Editing a nanobody against an SRPBCC family protein

The target was an SRPBCC family protein from Chloroflexota, possibly a single domain of it. The site lay almost entirely on its strands and mixed charged, polar and nonpolar side chains. All structures and binding effects here were computed, so however plausible, they remain predictions without measurement.

Target sequence: MATLSGTTLINKPVDMVFSFITNAENHKAWQPMLKEAKVTPPGPIGVGSTYIYTTEVMGRRIETKMQVSRFEQNCLWAFKTIGVPQPVETVYAFQPEANATRLTITMEVPAGAYPAAAEAMIKQQMQKSLEDQGKQLKSILEK

Starting nanobody: EVQLVESGGGVVQPGGSLRLSCVASRITVSTRSMAWYRQTPGNQRDWLATIFSKGYTYYADSVKGRFTVSRDNAKNTVYLQMNSLRPEDTALYYCRDQRDGYWGQGTLVTVSS

Predicted starting complex, target first:
Amino acid sequence: MATLSGTTLINKPVDMVFSFITNAENHKAWQPMLKEAKVTPPGPIGVGSTYIYTTEVMGRRIETKMQVSRFEQNCLWAFKTIGVPQPVETVYAFQPEANATRLTITMEVPAGAYPAAAEAMIKQQMQKSLEDQGKQLKSILEK
Amino acid sequence: EVQLVESGGGVVQPGGSLRLSCVASRITVSTRSMAWYRQTPGNQRDWLATIFSKGYTYYADSVKGRFTVSRDNAKNTVYLQMNSLRPEDTALYYCRDQRDGYWGQGTLVTVSS
């Protein structure tokens, strides 16, 4: 089990940051290569809600399903990939700090999720992606 | 109404340990996220650690590996175990209810030789 994380301070209130990040309609704004995001069932997000992402890589469409695994309104939103043998859990934790939000994005990677020969490179790419997403979210939300 | 009462602060040498307590009344610590913050003079309160309603814990980088947040649901109490204390950990420490934003009054920790 390996944990990768990045932290970003976003100068906006926690309820605003949380509602933006958890709304599937906004996910294309900050998730690289994402073409479409839907959530099922409709209505309030909670444990068991499923996000369906369509990503395009080199002209090929790939569909990924991610199910909410942890949820506390304005505090915690986490999801796991569905239908893979070694799912990665991604966790968004929101901590108020004065009138700002300290956002920590964490990926919990199970042992054996990737071939050992490529593991270090994949983890480095995942760490960079976490950091880039945090920066993008800060830029978007602070406009 | 709601009260959060921190205790356990004091003076300790570098490398020492302290355990802070936050006793809650009129709210139940197991049904919401509870957090610890600290404040030095002239600065805002900085987030340190959170325990979520389901028991998950998160830490700021500055304290990860040295501090542990926990709770005792029967006593309606949240704890912060602080190990390997450093002079820069000197601050007023606060407990906060992350759901509704209630704060305690704070407990002072001084780390000095």
């Amino acid at each position: 089990m390996a944990t990768l994380s990045g932290t970003t301070l976003i100068n906006k209130p926690v309820d605003m940051v949380f509602s933006f990040i958890t709304n599937a309609e906004n996910h294309k704004a900050w998730q690289p290569m994402l073409k479409e995001a839907k959530v099922t069932p409709p209505g309030p997000i909670g444990v068991g809600s499923t996000y369906i992402y369509t990503t395009e890589v080199m002209g090929r469409r790939i569909e990924t399903k991610m199910q909410v695994s942890r949820f506390e309104q304005n505090c915690l939103w986490a999801f796991k990939t569905i239908g893979v043998p070694q799912p990665v859990e991604t966790v968004y934790a929101f901590q108020p700090e004065a009138n700002a939000t300290r956002l920590t994005i964490t990926m919990e990677v199970p042992a054996g999720a990737y071939p050992a020969a490529a593991e270090a490179m994949i983890k480095q790419q995942m760490q960079k992606s976490l950091e880039d997403q945090g920066k993008q979210l800060k830029s978007i939300l602070e406009k | 109404e709601v009260q959060l009462v921190e205790s356990g602060g004091g003076v300790v040498q570098p490398g020492g340990s302290l355990r802070l307590s936050c006793v809650a009344s009129r709210i139940t610590v197991s049904t919401r996220s509870m957090a610890w913050y600290r404040q030095t003079p002239g600065n805002q309160r900085d987030w340190l650690a959170t325990i979520f309603s389901k028991g998950y814990t998160y830490y700021a980088d500055s304290v990860k590996g040295r501090f542990t947040v926990s709770r005792d649901n029967a006593k309606n109490t949240v704890y912060l175990q602080m190990n390997s204390l450093r002079p820069e950990d000197t601050a007023l420490y606060y407990c906060r209810d992350q759901r509704d934003g209630y704060w305690g009054q704070g407990t002072l920790v001084t780390v000095s030789s």

Residues were numbered sequentially along each chain, without an antibody numbering scheme. Every edit was made in the binder, on the best design so far, called the parent sequence.

The first candidate carried Phe52Tyr and Tyr56Trp, both in CDR2. Phe52 had packed against target Glu72, Cys75 and Leu76, and Tyr56 against target Arg70. Swapped into the parent sequence, the pair boosted predicted binding. Tyr52 kept its packing and added hydrogen bonds to the target's Gln95 and Cys75 backbone, while the larger Trp56 reached target Leu76 as well as Arg70. Either could have helped, and both were carried forward.

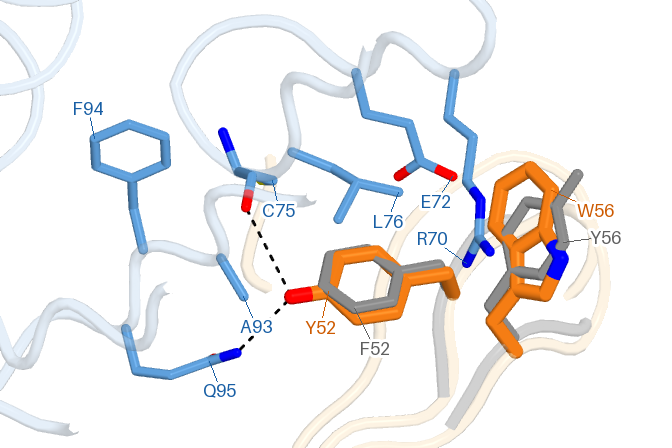
Phe52Tyr and Tyr56Trp near target Arg70, Glu72, Cys75, Leu76 and Gln95, with old side chains gray, new ones orange and target residues blue. Only one of the repeated predictions is pictured each time, with dashes for its possible hydrogen bonds; a bond that most other predictions lack is treated as absent in the text.

Next came Arg96Met in CDR3, where the arginine had rested on target Pro96. For predicted binding, this edit was very harmful. Methionine only grazed the proline, and although binder Ser33 and Gln98 gained contacts, Trp47 and Tyr52 each lost a hydrogen bond. The arginine may have helped seat the binder, and its charge may have suited a site bearing glutamates.

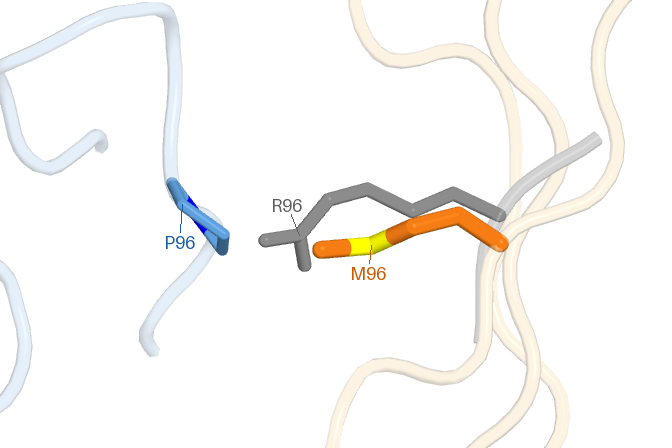
Arg96Met beside target Pro96.

Thr50Asn, Tyr52Phe and Tyr58Met were then combined in CDR2. Thr50 and Tyr52 had both hydrogen-bonded to target Gln95, and Tyr58 had lain against target Val91 and Ala93. The trio was a predicted gain for binding and entered the parent sequence. Asn50 and Phe52 kept their packing but made no hydrogen bonds, while Met58 contacted target Ala93 and Thr104. Flexible methionine perhaps fitted those small side chains better, though no edit could be credited alone.

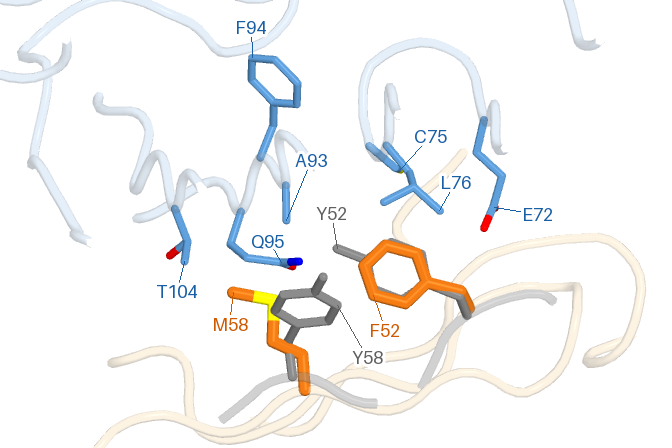
Tyr52Phe and Tyr58Met near target Cys75, Leu76, Ala93, Gln95 and Thr104.

Phe52Ser and Trp56Gln replaced the rings covering target Glu72, Cys75, Leu76 and Arg70. The computed verdict on this candidate was strongly destabilizing for binding. No reliable bound arrangement emerged. Smaller polar side chains probably left the nonpolar patch around target Leu76 poorly covered.

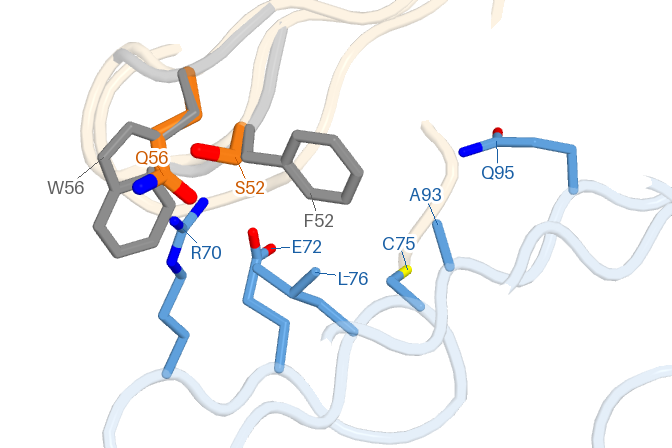
Phe52Ser and Trp56Gln laid onto the earlier design's pose, near target Arg70, Glu72, Cys75 and Leu76.

Trp56Val stood alone, at the ring that spanned target Arg70 and Leu76. The valine form was predicted to grip the target far less tightly, and it could not be placed with confidence. Being nonpolar was apparently not enough here, as a short branched side chain lacks the reach and flat face of a ring.

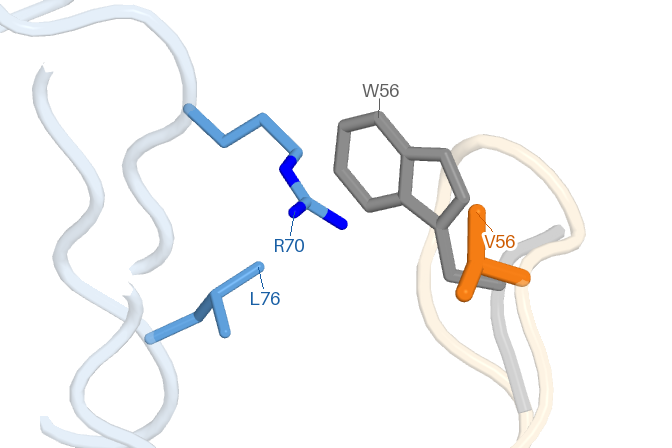
Trp56Val near target Arg70 and Leu76.

Another candidate joined Phe52Val, Ser53Asp and Met58Trp. Phe52 had covered target Cys75 and Leu76, Ser53 had hydrogen-bonded to target Glu72, and Met58 had touched target Ala93 and Thr104. Had these edits gone ahead, the parent sequence was expected to be much the better binder. The candidate's position on the target was unresolved. Lost ring packing, aspartate repelling the glutamate and crowding by tryptophan were all possible causes.

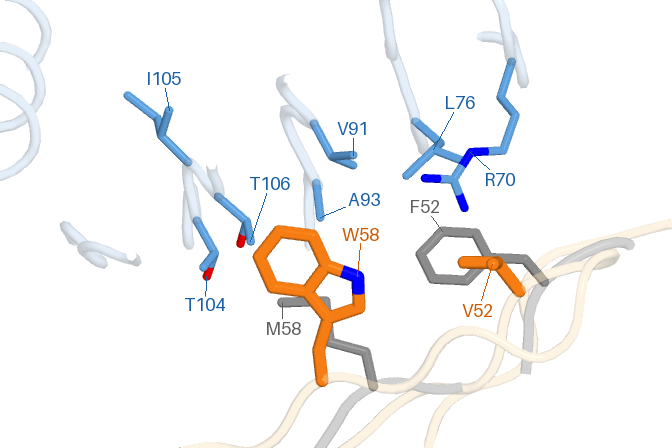
Phe52Val and Met58Trp near target Leu76, Val91, Ala93 and Thr104.

Ser33Asn in CDR1 was paired with Phe52His. Ser33 had hydrogen-bonded to target Glu72, which Phe52 also touched along with Cys75 and Leu76. Introduced into the parent sequence, the pair severely impaired modelled binding and left no dependable pose. Asparagine may have been too large beside the glutamate, or histidine too polar for the patch.

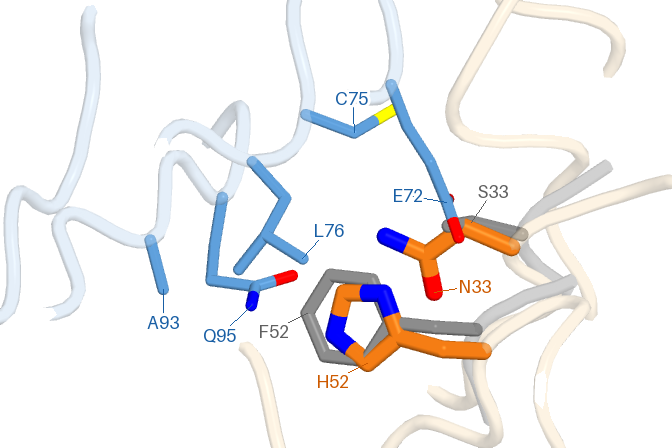
Ser33Asn and Phe52His near target Glu72, Cys75 and Leu76.

Trp56Arg returned to the tryptophan lying on target Arg70 and Leu76. For expected binding, the edit was highly damaging, and the model settled on no convincing complex. Arginine has length, but it gave up the aromatic surface and probably brought a positive charge near target Arg70.

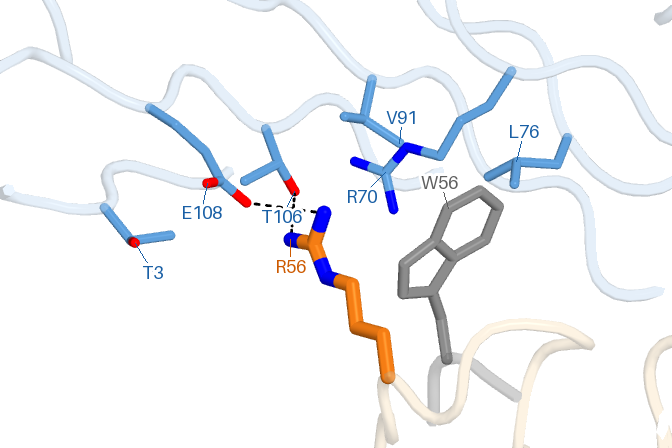
Trp56Arg near target Arg70, Leu76 and Glu108.

Arg32Asn in CDR1 came with Asn50Ser. Arg32 had only brushed target Glu72, and Asn50 had packed against target Gln95. Together they were a large predicted loss for binding, with no trustworthy pose. Serine may have been too small to support the glutamine, or the arginine may have mattered more than its faint contact suggested.

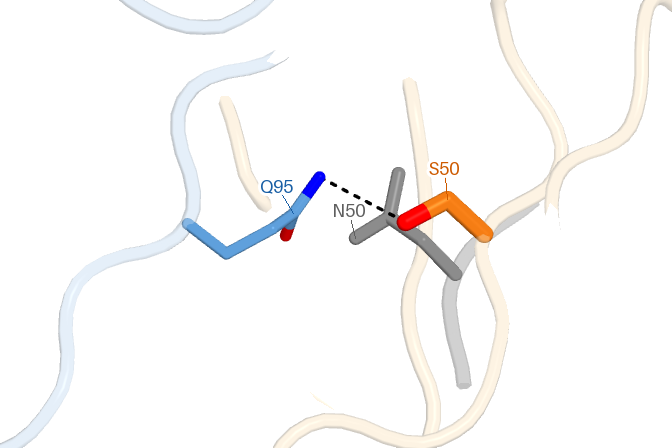
Asn50Ser beside target Gln95.

Asn50Thr, Phe52Tyr and Trp56Tyr altered the residues facing target Gln95, the Glu72, Cys75 and Leu76 cluster, and Arg70 with Leu76, respectively. The computed verdict was roughly neutral for binding, and the parent sequence stayed. Thr50 and Tyr52 each hydrogen-bonded to target Gln95, while Tyr56 touched Arg70 but lost Leu76. Gains and losses may have cancelled.

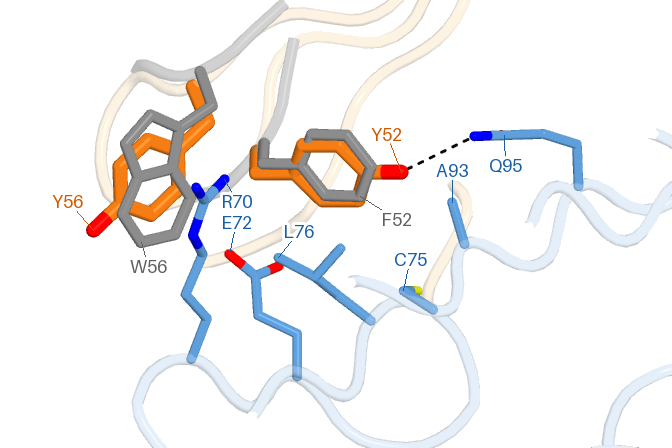
Phe52Tyr and Trp56Tyr near target Arg70, Cys75, Leu76 and Gln95.

Arg32Lys was combined with Gln98Asp in CDR3. Arg32 had lain at the edge of target Glu72, and Gln98 had hydrogen-bonded to target Gln95. This form was predicted to hold the target much more weakly, and its placement was uncertain. Lysine preserved the charge, so suspicion fell more on aspartate, which is shorter than glutamine, acidic and lacking its amide donor. The two edits were not tested separately.

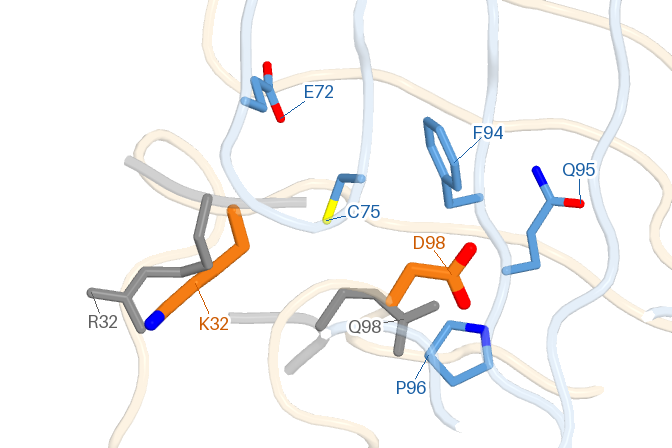
Arg32Lys and Gln98Asp near target Glu72, Gln95 and Pro96.

Asn50Thr was then tried alone, where asparagine had packed on target Gln95 without a hydrogen bond. With this edit, the parent sequence was predicted to be outperformed, and threonine was carried forward. Thr50 both packed against the glutamine and hydrogen-bonded to it, and framework Tyr37 regained packing on target Pro96. Threonine's hydroxyl and methyl seemed to meet both needs. The result also suggested that the two tyrosines accompanying this edit earlier had jointly offset its benefit.

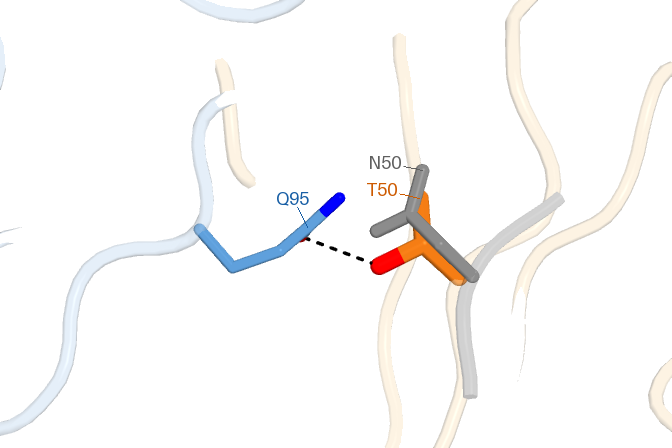
Asn50Thr beside target Gln95.

Phe52Leu changed the ring that now rested on target Cys75 and Leu76. Placed in the parent sequence, it sharply reduced predicted binding and gave no credible pose. Since leucine is also hydrophobic, the size and flatness of the ring probably mattered.

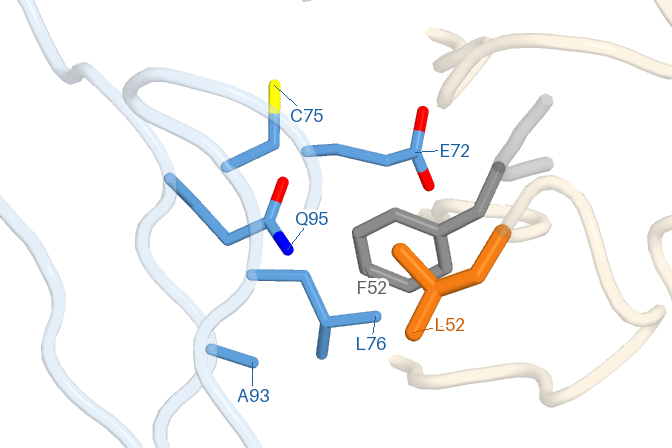
Phe52Leu near target Glu72, Cys75 and Leu76.

Ser33His and Ser53Asn replaced both serines hydrogen-bonded to target Glu72, of which Ser33 also touched target Cys75. For modelled binding, the pair was very harmful, and no bound position could be trusted. Both new side chains can donate hydrogen bonds, so their extra bulk around the glutamate was the likelier problem.

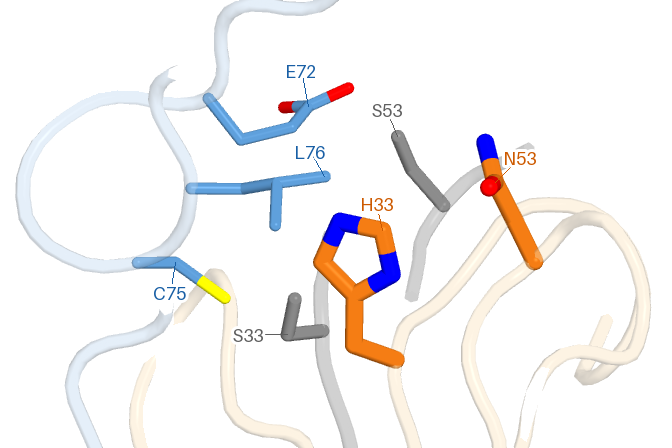
Ser33His and Ser53Asn near target Glu72, Cys75 and Leu76.

Ser53Ala removed the hydroxyl from a residue that had bonded to target Glu72 through both side chain and backbone. It was about binding-neutral in the prediction and was not kept. Ala53 retained the backbone hydrogen bond, suggesting that the hydroxyl was dispensable as long as the residue stayed small.

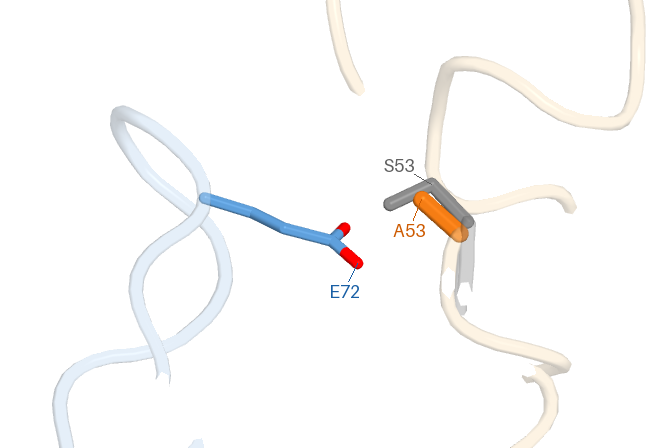
Ser53Ala beside target Glu72.

Ser33Pro went in with Trp56Phe. Ser33 had hydrogen-bonded to target Glu72 and touched Cys75, while Trp56 in this parent sequence had packed on target Leu76. The computed verdict was essentially neutral for binding, so neither edit was adopted. Pro33 lost the hydrogen bonds but packed against target Glu72 and Cys75, and Phe56 lay on target Arg70. Compact packing at one position and a retained ring at the other apparently sufficed.

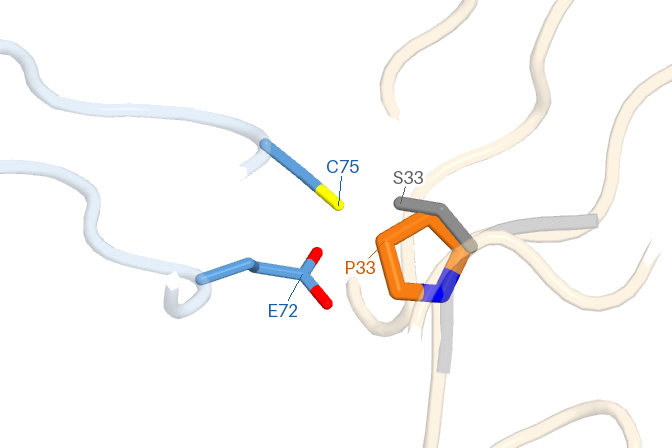
Ser33Pro near target Glu72 and Cys75.

Phe52His and Trp56Tyr changed the two rings that met at target Leu76, with Phe52 also covering target Cys75. This form was predicted to grip the target far less tightly. His52 kept target Leu76 but lost Cys75, and Tyr56 touched Arg70 instead of Leu76. Tyr56 had been tolerated in another combination, so the smaller, more polar histidine was the likelier cause, although it was never tested alone.

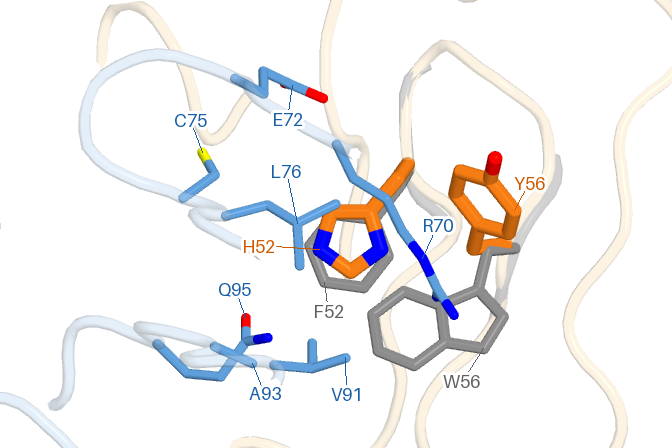
Phe52His and Trp56Tyr near target Arg70, Cys75 and Leu76.

The best design overall was the candidate made by the lone Asn50Thr edit. It had a confidently modelled interface and was predicted to bind far better than the start. Because positions 50 and 52 had returned to their original residues, it differed from the start only by Tyr56Trp and Tyr58Met.

Final nanobody: EVQLVESGGGVVQPGGSLRLSCVASRITVSTRSMAWYRQTPGNQRDWLATIFSKGWTMYADSVKGRFTVSRDNAKNTVYLQMNSLRPEDTALYYCRDQRDGYWGQGTLVTVSS

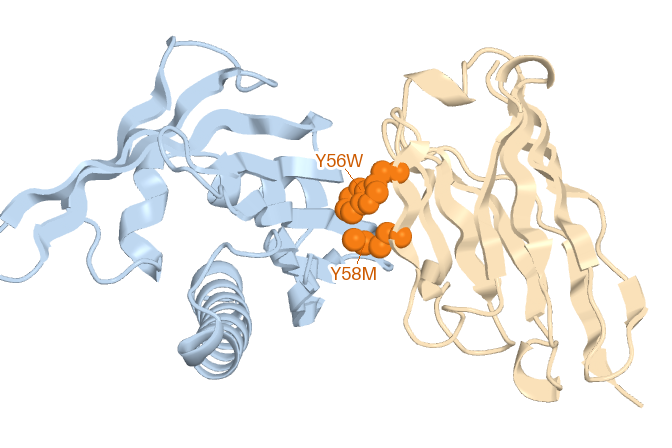
The whole final complex, with the target pale blue, the binder pale orange and side chains that differ from the start as orange spheres.

For this target, the predictions favored large aromatic rings at binder positions 52 and 56, over target Cys75, Leu76 and neighboring Arg70. Phenylalanine or tyrosine served at 52 and tryptophan at 56, where tyrosine and phenylalanine were tolerated in combinations. Methionine at 58 was part of the best fit against target Ala93 and Thr104. Around target Glu72, small residues were favored at binder positions 33 and 53, and their hydroxyls appeared replaceable.

Target Gln95 was best met by hydrogen bonds from binder Thr50, Gln98 and framework Trp47, while binder Arg96 and Tyr37 held target Pro96. Trp47 and Tyr37 were never edited, so their importance rested on contacts alone. The predictions argued against leucine at 52, valine or arginine at 56, and methionine at 96. Less directly, from combined edits, they discouraged small or polar replacements for either ring, bulkier residues at 33 and 53, and aspartate at 53 or 98.